Replacements in a nanobody designed against thioredoxin

The target is a thioredoxin, a small redox protein, from the Bacteroidota/Chlorobiota group. The site spans its N-terminal loop, a stretch of strand, the loop that follows and parts of nearby helices. The binder is a nanobody of 114 residues.

Target sequence: MATSVNETYSEIINGTTPVLVDFSAEWCGPCKMMAPILKELHGMLGSAVRILKIDVDRNPKLAAQYNISGVPTLILFQSGKVLWRQSGVMPANQLVKVIKQHAVLAA

Starting nanobody: DVQLQESGGGLVQAGGSLRLSCAASGSISSITTFGWWRQAPGKEREFVARISIDGTIRLADSVKGRFTISIDSAENTLALQMNRLKPEDTAVYYCFAEFLVNYWGQGTQVTVSS

Co-folded model of the target and the binder:
Amino acid sequence: MATSVNETYSEIINGTTPVLVDFSAEWCGPCKMMAPILKELHGMLGSAVRILKIDVDRNPKLAAQYNISGVPTLILFQSGKVLWRQSGVMPANQLVKVIKQHAVLAA
Amino acid sequence: DVQLQESGGGLVQAGGSLRLSCAASGSISSITTFGWWRQAPGKEREFVARISIDGTIRLADSVKGRFTISIDSAENTLALQMNRLKPEDTAVYYCFAEFLVNYWGQGTQVTVSS
């Protein structure tokens, strides 16, 4: 539960709640398809997963840190570890399967 | 659901300073960018400043060197320090937050008299 404006990226990905990060850019046509997908995913999983949409032009330090070479790129974190990574658009029902397969979800 | 509330606006003479604050509440766990826009009478809303989750800051050219955006850790608020204010800075200032959709505050009036 993030109730603070000053919660850092490091604090988020080191938490026990899985975090799905969508690295995106405004110039990226396929990235526009991810927005409704992420909204749908949020509706399906609620607080069991945190979803971050990170613009690579606005967050160049993070983009460099994770070697983002194309967008969209999806990365699943839990407890500071990268559990899964894939470039390209993915439907919400497939993302649910990926999250359940790789991460430990709270009840 | 995210609620944003601005404060700190008011009337100030040219050359003076004001500090705006924005408090965020609700489901803010996925917000990755906070910032400020402004709208002067009869003009389109224009970008002022933003701060991103990796700490990267962008300021509009018109305010660079005069305005500073920051996170106030003690107050847990987004802040905009506005120095050397000009009459052209007169506007309603809006806090914004970005997730899957954009969230906006109600706005706070800043009036700079000559």
């Amino acid at each position: 539960m993030a109730t603070s404006v000053n919660e850092t990226y490091s604090e988020i990905i080191n938490g026990t709640t899985p975090v799905l990060v969508d690295f995106s850019a405004e110039w990226c046509g396929p990235c526009k398809m991810m927005a409704p997908i992420l909204k749908e995913l949020h509706g399906m999983l609620g607080s069991a997963v945190r979803i971050l949409k990170i613009d690579v032009d606005r967050n160049p330090k993070l983009a460099a840190q994770y070697n983002i070479s194309g967008v969209p790129t999806l990365i699943l974190f839990q407890s500071g570890k990268v559990l899964w990574r894939q470039s390209g658009v993915m439907p919400a029902n497939q993302l649910v399967k990926v999250i359940k397969q790789h991460a430990v979800l709270a009840a | 659901d995210v609620q944003l509330q601005e404060s700190g606006g008011g009337l100030v003479q040219a050359g003076g300073s004001l500090r705006l604050s924005c408090a965020a509440s609700g489901s803010i766990s996925s917000i990755t960018t906070f910032g400020w826009w402004r709208q002067a009478p009869g003009k389109e809303r224009e970008f002022v400043a933003r701060i991103s989750i990796d700490g990267t800051i962008r300021l509009a050219d018109s305010v660079k060197g005069r305005f500073t955006i920051s996170i106030d850790s003690a107050e847990n608020t987004l802040a905009l320090q506005m120095n050397r204010l000009k009459p052209e800075d007169t506007a309603v200032y809006y806090c914004f937050a970005e997730f899957l959709v954009n969230y906006w505050g109600q706005g706070t009036q800043v009036t700079v008299s000559s």

All structures and binding effects here are model predictions, not experimental findings. Numbering is sequential along each chain, with no antibody scheme applied. Every replacement is in the nanobody, and each mutant is made from, and compared with, the best design so far.

1. Ser52, in CDR2, hydrogen bonds to the backbone of target Arg58. What does p.Ser52Tyr do? Prediction: The mutant is far less likely to bind, by the model. No reliable binding pose emerges. A serine that reaches the target's backbone sits close to it, probably leaving too little room for an aromatic ring.

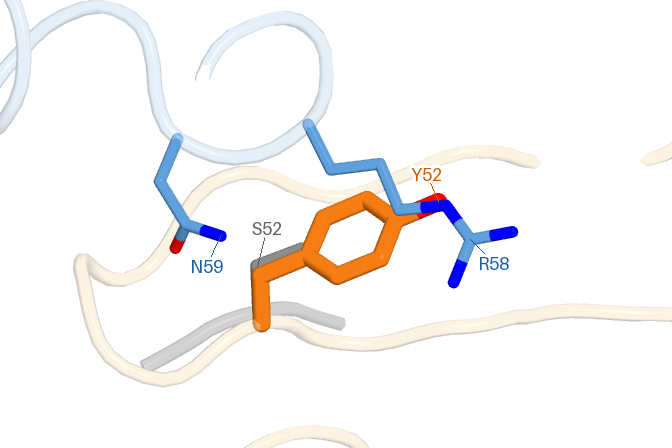
The p.Ser52Tyr replacement beside target Arg58 and Asn59, with the old side chain gray, the new one orange and target residues blue. These views use one predicted model apiece and draw its polar contacts as dashes; a bond that most other predictions lack is treated as absent in the text.

2. Phe34, in CDR1, rests against target Val5, while Ile57, in CDR2, has no lasting target contact. How do p.Phe34Tyr and p.Ile57Thr fare together? Prediction: The pair is expected to enhance affinity, and both replacements are carried forward. Tyr34 keeps a ring against Val5, Thr57 still makes no steady contact, and framework Ser73 gains a backbone hydrogen bond to target Asn6. That bond may help, but neither replacement can be credited separately.

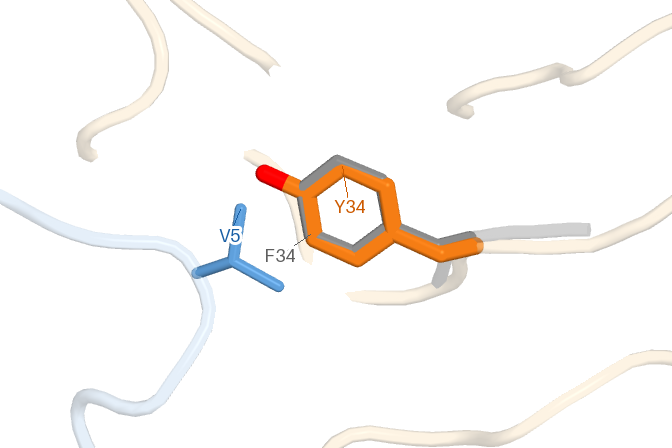
The p.Phe34Tyr replacement with target Val5.

3. Ile53, in CDR2, packs against target Tyr9, and its backbone hydrogen bonds to target Asn59. What follows from p.Ile53Tyr? Prediction: It is predicted to weaken binding greatly. The model cannot place the nanobody with confidence. Tyrosine is longer and more polar than isoleucine, and may not fit the space beside Tyr9.

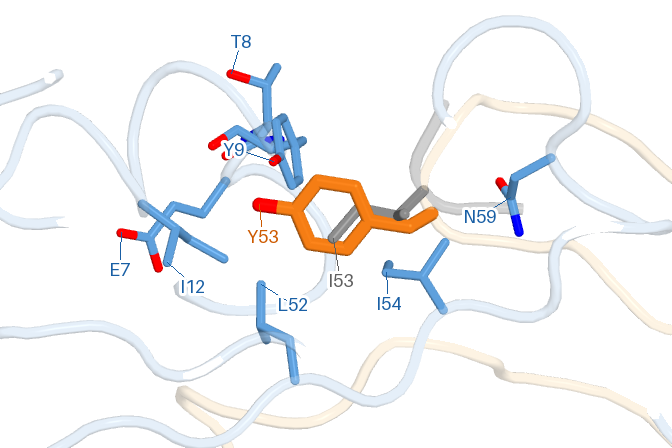
The p.Ile53Tyr replacement among target Tyr9, Ile12, Leu52, Ile54 and Asn59.

4. Thr33, in CDR1, only grazes target Arg58. What is the effect of p.Thr33Tyr? Prediction: A large loss of affinity is expected. The complex has no dependable pose. So light a contact explains little, though the ring might crowd Arg58 or disturb the nanobody's own loops.

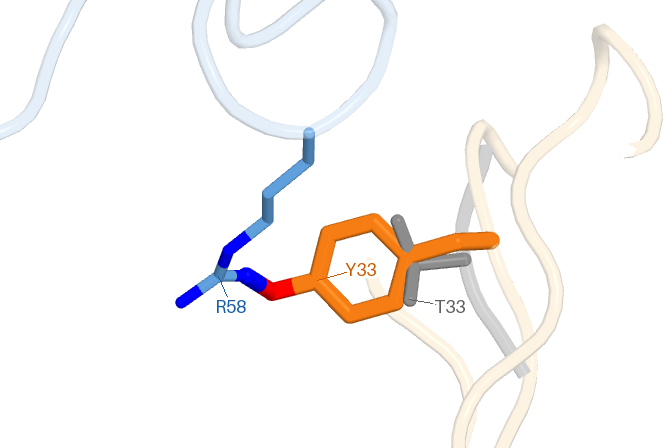
The p.Thr33Tyr replacement near target Arg58.

5. Tyr34 lies against target Val5. How does p.Tyr34Arg compare? Prediction: By the model, this mutant is much less likely to bind. Arg34 hydrogen bonds to target Asn6 but leaves Val5, as does framework Ile71, and Ser73 loses its bond to Asn6. In CDR3, Leu100 trades target Ala35 for His42. A flexible, charged side chain seems a poor substitute for a ring covering the nonpolar valine.

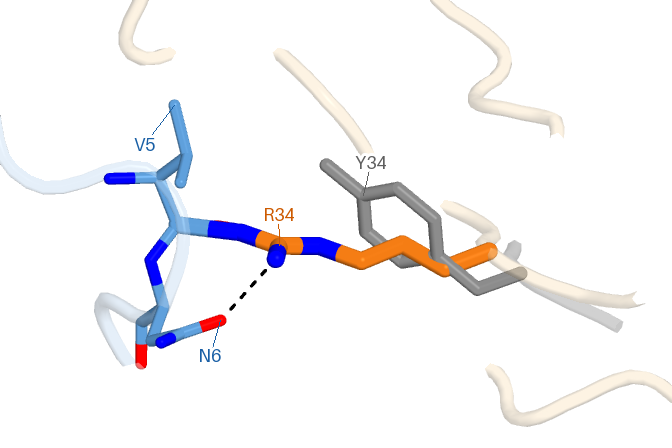
The p.Tyr34Arg replacement with target Val5 and Asn6.

6. In CDR1, Ser29 touches target Thr3 and makes a backbone hydrogen bond to target Arg50, while Ser30 bonds to the backbone of target Ile51. What happens with p.Ser29Trp and p.Ser30Phe? Prediction: Together they are predicted to weaken binding sharply. Trp29 packs against target Thr3 and Arg50, and Phe30 against target His42 and Ile51, but both hydrogen bonds disappear. The rings may hold the loop away from the target's strand, though their separate effects are unknown.

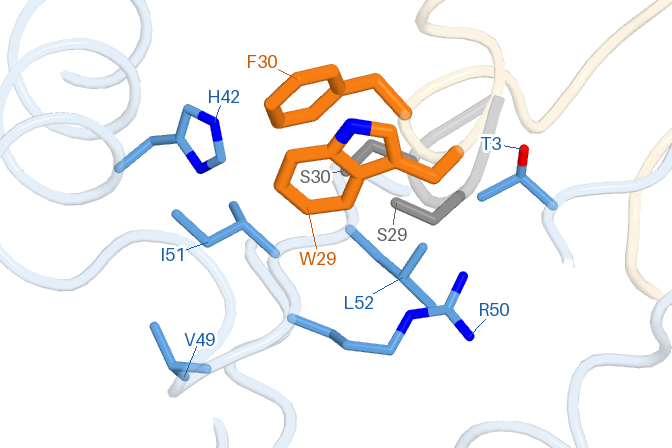
The p.Ser29Trp and p.Ser30Phe replacements with target Thr3, His42, Arg50 and Ile51.

7. The nanobody's Arg50, in CDR2, packs against target Arg58, bringing two positive charges close. What does p.Arg50Lys do? Prediction: It is expected to reduce affinity severely. No trustworthy pose is found. Lysine keeps the charge but lacks the flat guanidinium group that lets arginines stack, so shape may matter here.

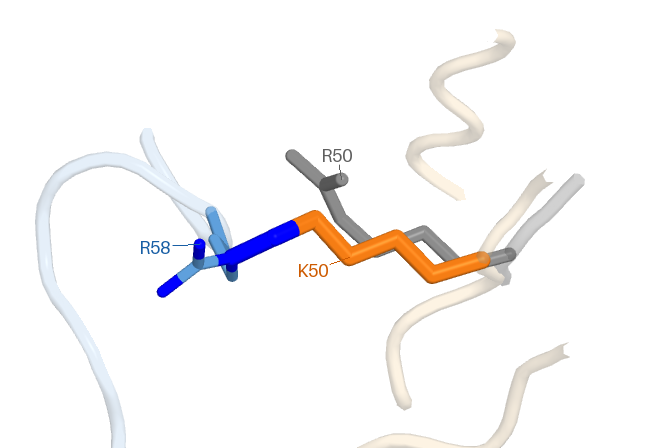
The p.Arg50Lys replacement beside target Arg58.

8. Ile28, in CDR1, sits against target Thr3 and Ser4. How does p.Ile28Arg fare? Prediction: The mutant is less likely to bind, by the model. Arg28 contacts target Asn6 instead. Phe99 gains contact with target His42, while Ser73 loses its bond to Asn6 and Leu100 leaves target Ala35. A compact nonpolar side chain probably seats the target's N-terminal loop better.

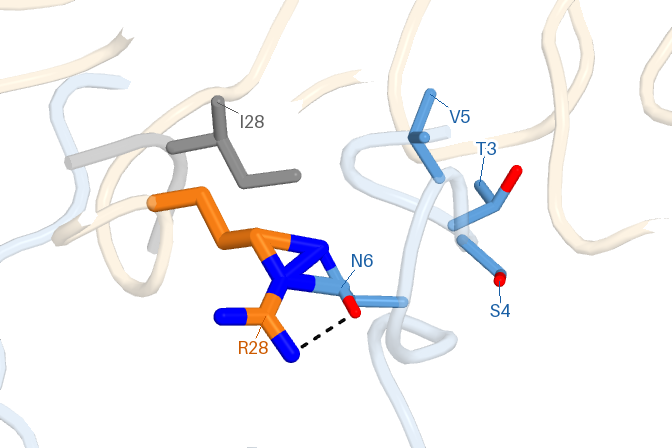
The p.Ile28Arg replacement with target Thr3, Ser4, Val5 and Asn6.

9. Ser52 touches target Arg58 and hydrogen bonds to its backbone. What comes of p.Ser52Thr? Prediction: Binding is predicted to stay about the same, and serine is retained. Thr52 preserves both contacts and adds packing and a hydrogen bond with target Asn59, but Ile53 loses its backbone bond to that residue. The gain and loss may cancel.

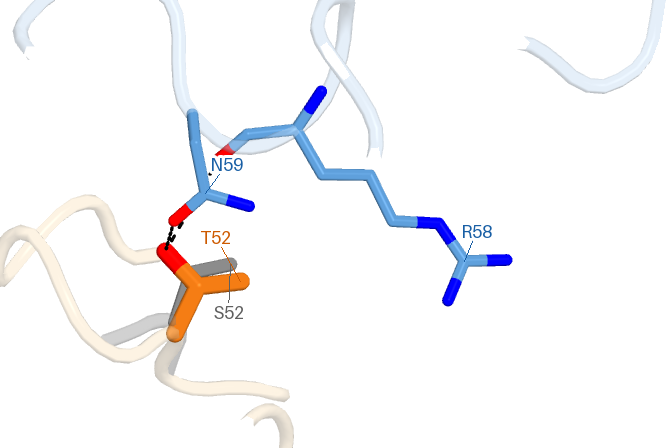
The p.Ser52Thr replacement with target Arg58 and Asn59.

10. Ile28 contacts target Thr3 and Ser4, and Thr56, in CDR2, rests on target Pro60. What do p.Ile28Glu and p.Thr56Ile do together? Prediction: Expected affinity falls steeply. The model settles on no convincing arrangement. Charge at position 28 may be unwelcome, as the arginine mutant suggests, but the change at 56 could also contribute.

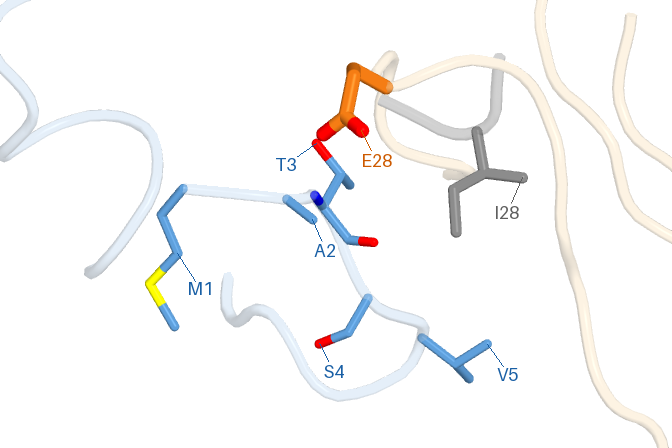
The p.Ile28Glu replacement, laid onto the earlier design's pose, with target Thr3, Ser4 and Val5.

11. Asp54, in CDR2, packs against target Asn59, Lys61 and Leu62. Its backbone bonds to Asn59, and it hydrogen bonds to the backbone of the other two. What is the effect of p.Asp54Arg? Prediction: The model makes binding far less likely. The pose becomes uncertain. Aspartate can accept hydrogen bonds from the exposed backbone amides at the start of a helix, a role that a long, positive arginine probably cannot fill.

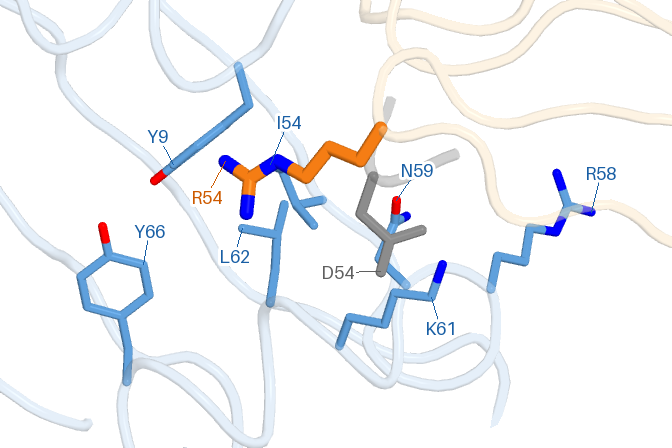
The p.Asp54Arg replacement, laid onto the earlier design's pose, with target Asn59, Lys61 and Leu62.

12. Ile53 meets target Tyr9 with its side chain and target Asn59 with its backbone. How does p.Ile53Val compare? Prediction: This replacement is predicted to weaken binding. Val53 keeps both contacts, although Ser73 loses its bond to target Asn6. With one carbon fewer, valine may fill the space less completely.

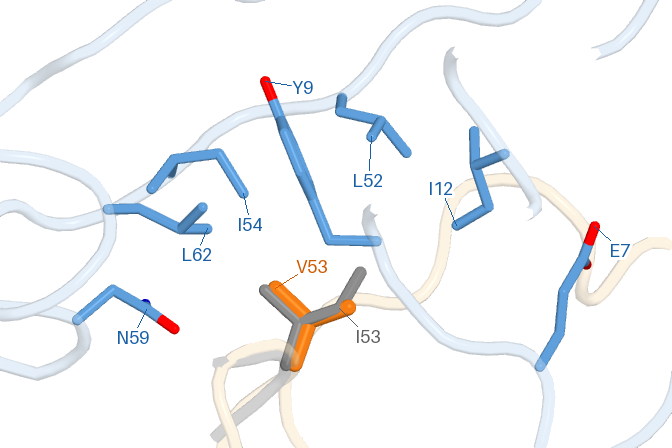
The p.Ile53Val replacement among target Tyr9, Ile12, Leu52, Ile54 and Asn59.

13. Asp54 hydrogen bonds to the backbone of target Lys61 and Leu62. What follows from p.Asp54Leu? Prediction: Affinity is expected to be much reduced. No credible pose results. Leucine resembles aspartate in branching but its side chain cannot accept hydrogen bonds, which suggests that shape alone is not enough.

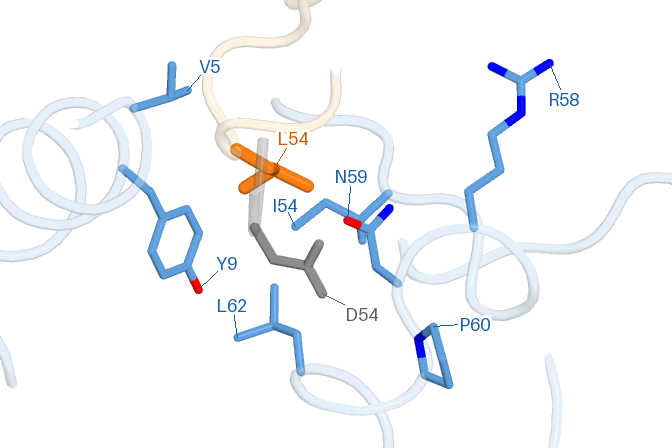
The p.Asp54Leu replacement near target Arg58, Asn59, Pro60 and Leu62.

14. Ile53 offers a nonpolar surface to target Tyr9. What does p.Ile53Arg do? Prediction: A major weakening of binding is predicted. The nanobody's placement is unreliable. Taken with tyrosine and valine, arginine points to a snug hydrophobic space that suits isoleucine's size and lack of charge.

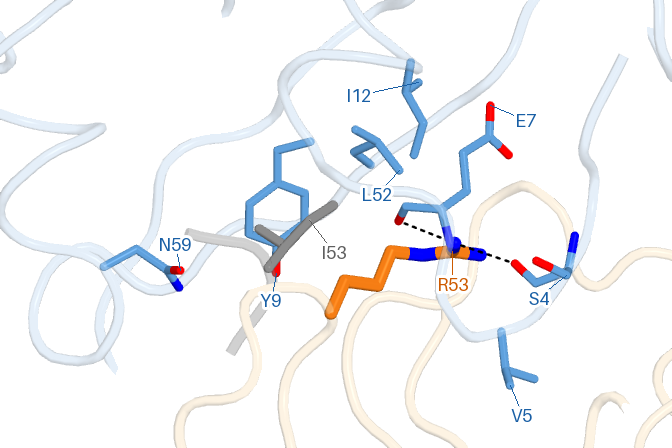
The p.Ile53Arg replacement with target Glu7, Tyr9, Ile12, Leu52 and Asn59.

15. The nanobody's Arg50 and Ser52 both touch target Arg58, the serine also bonding to its backbone. How do p.Arg50Pro and p.Ser52Thr fare? Prediction: This mutant is far less likely to bind, by the model. It yields no well-supported pose. Since p.Ser52Thr alone makes little difference, proline is the likely cause: it removes the guanidinium group and may distort the nanobody's backbone.

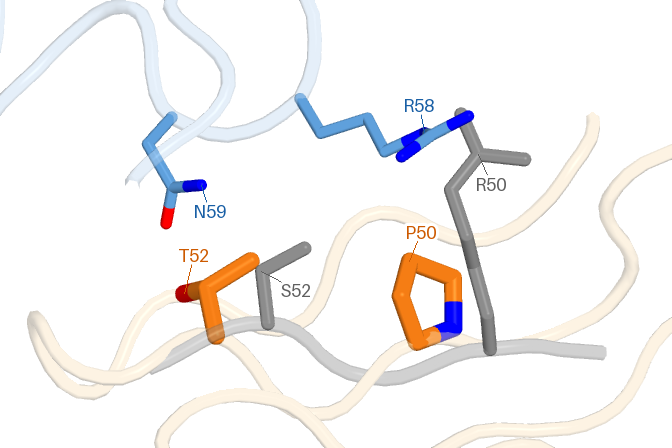
The p.Arg50Pro and p.Ser52Thr replacements with target Arg58 and Asn59.

16. Ser30 hydrogen bonds to the backbone of target Ile51. What happens with p.Ser30Gly? Prediction: It is predicted to strengthen binding and joins the best design so far. Gly30 only brushes target Ile51 and Leu52, the hydrogen bond is gone, and Leu100 leaves target Ala35. The contacts do not explain the gain, though glycine may let CDR1 adopt a less strained shape.

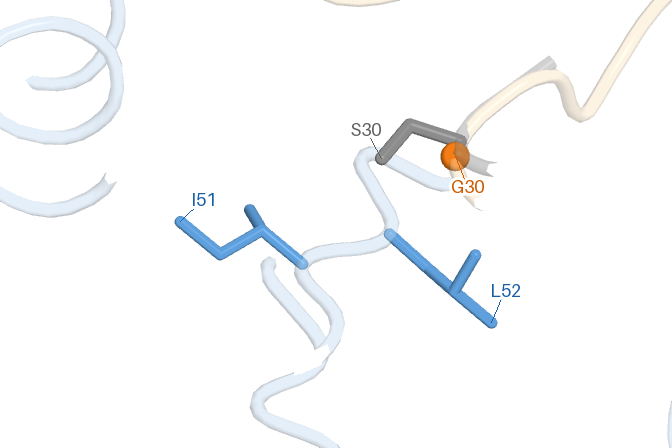
The p.Ser30Gly replacement beside target Ile51 and Leu52.

17. Ile28 leans on target Thr3 and Ser4, while Asp54 bonds with target Asn59, Lys61 and Leu62. What comes of p.Ile28Val with p.Asp54Gln? Prediction: The pair is expected to reduce affinity greatly. The model offers no firm pose. Glutamine is longer than aspartate and uncharged, and the other mutants at 54 make it a suspect, but valine's share is unknown.

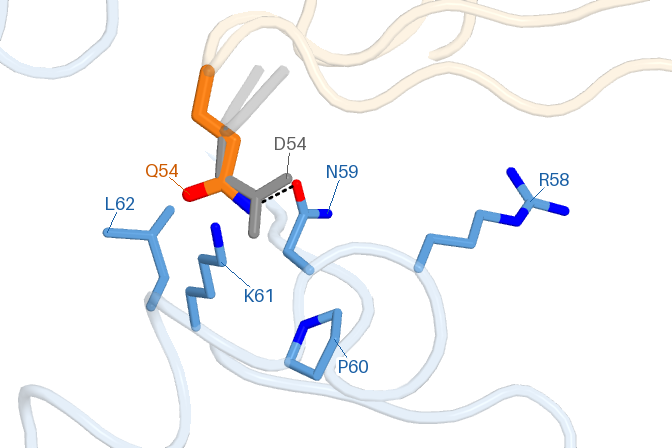
The p.Asp54Gln replacement with target Asn59, Pro60, Lys61 and Leu62.

18. Phe99, in CDR3, makes only glancing contact with target His42 and Ile51. What is the effect of p.Phe99Gly? Prediction: The mutant is more likely to bind, by the model, and becomes the best design so far. Gly99 skims target Lys53, while Ser29 gains packing against target Arg50 and Leu100 against target Ile51. Removing a little-used ring may let these residues settle closer to the strand.

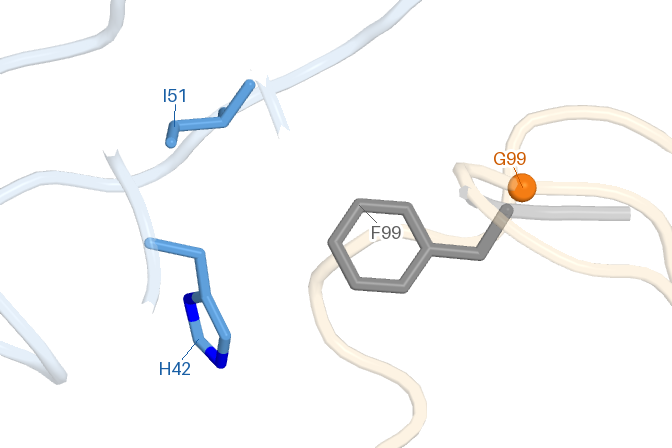
The p.Phe99Gly replacement with target His42 and Ile51.

19. Thr56 rests on target Pro60. How does p.Thr56Met compare? Prediction: Weaker binding is predicted. Met56 still packs against Pro60, and Ser52 gains a hydrogen bond to target Asn59, so the contacts give no clear reason. A longer, more flexible side chain may cost more to hold in place.

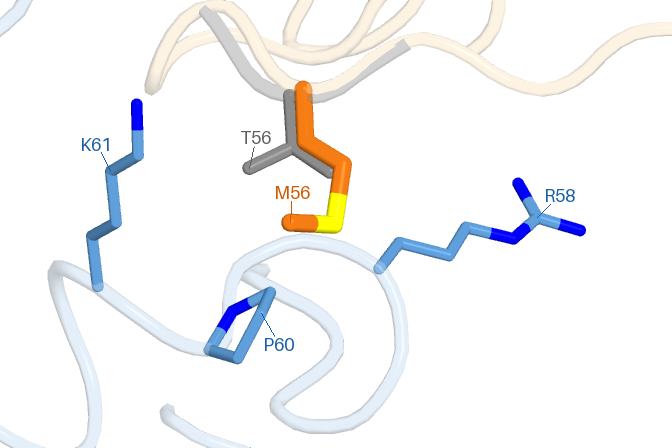
The p.Thr56Met replacement with target Arg58, Pro60 and Lys61.

The best design overall is mutant 18, carrying p.Ser30Gly, p.Phe34Tyr, p.Ile57Thr and p.Phe99Gly. Its interface is modelled with confidence, and it is predicted to be far more likely to bind than the starting nanobody.

Final nanobody: DVQLQESGGGLVQAGGSLRLSCAASGSISGITTYGWWRQAPGKEREFVARISIDGTTRLADSVKGRFTISIDSAENTLALQMNRLKPEDTAVYYCFAEGLVNYWGQGTQVTVSS

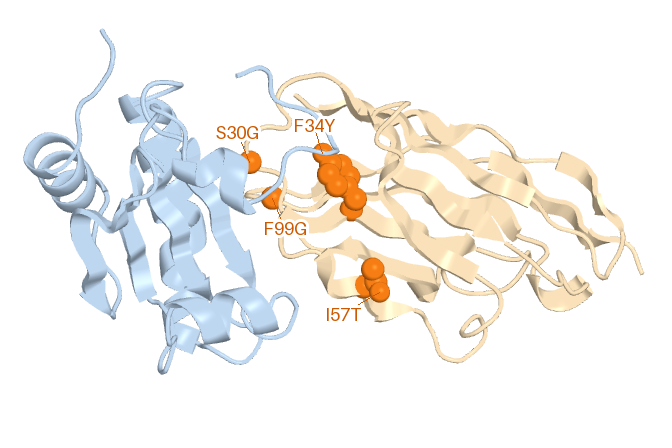
The whole final complex, with the target pale blue, the nanobody pale orange and side chains that differ from the start as orange spheres.

For this target, the predictions favor a closely fitted CDR2: arginine at 50 against target Arg58, serine or threonine at 52 for that residue's backbone, isoleucine at 53 against target Tyr9 and Ile54, aspartate at 54 for the backbone of target Lys61 and Leu62, and threonine at 56 on target Pro60. At the target's N-terminal loop, they favor isoleucine at 28 and an aromatic ring at 34, with the tyrosine there tested only alongside Thr57.

Other modelled contacts come from positions never varied. Thr32 meets target Leu52 and Lys53, and framework Ile71, Ser73 and Asn76 meet target Asn6. In CDR3, Glu98 forms a salt bridge with target Arg58, while Leu100 packs against target Leu38 and Ile51, and Val101 against target Lys39.

Near the target's strand, the predictions favor glycine at 30 and 99, and keeping the backbone bond from Ser29 to target Arg50. They argue against tyrosine at 33, 52 or 53, paired rings at 29 and 30, arginine in place of the nonpolar contacts at 28, 34 or 53, and giving up the nanobody's Arg50 or Asp54.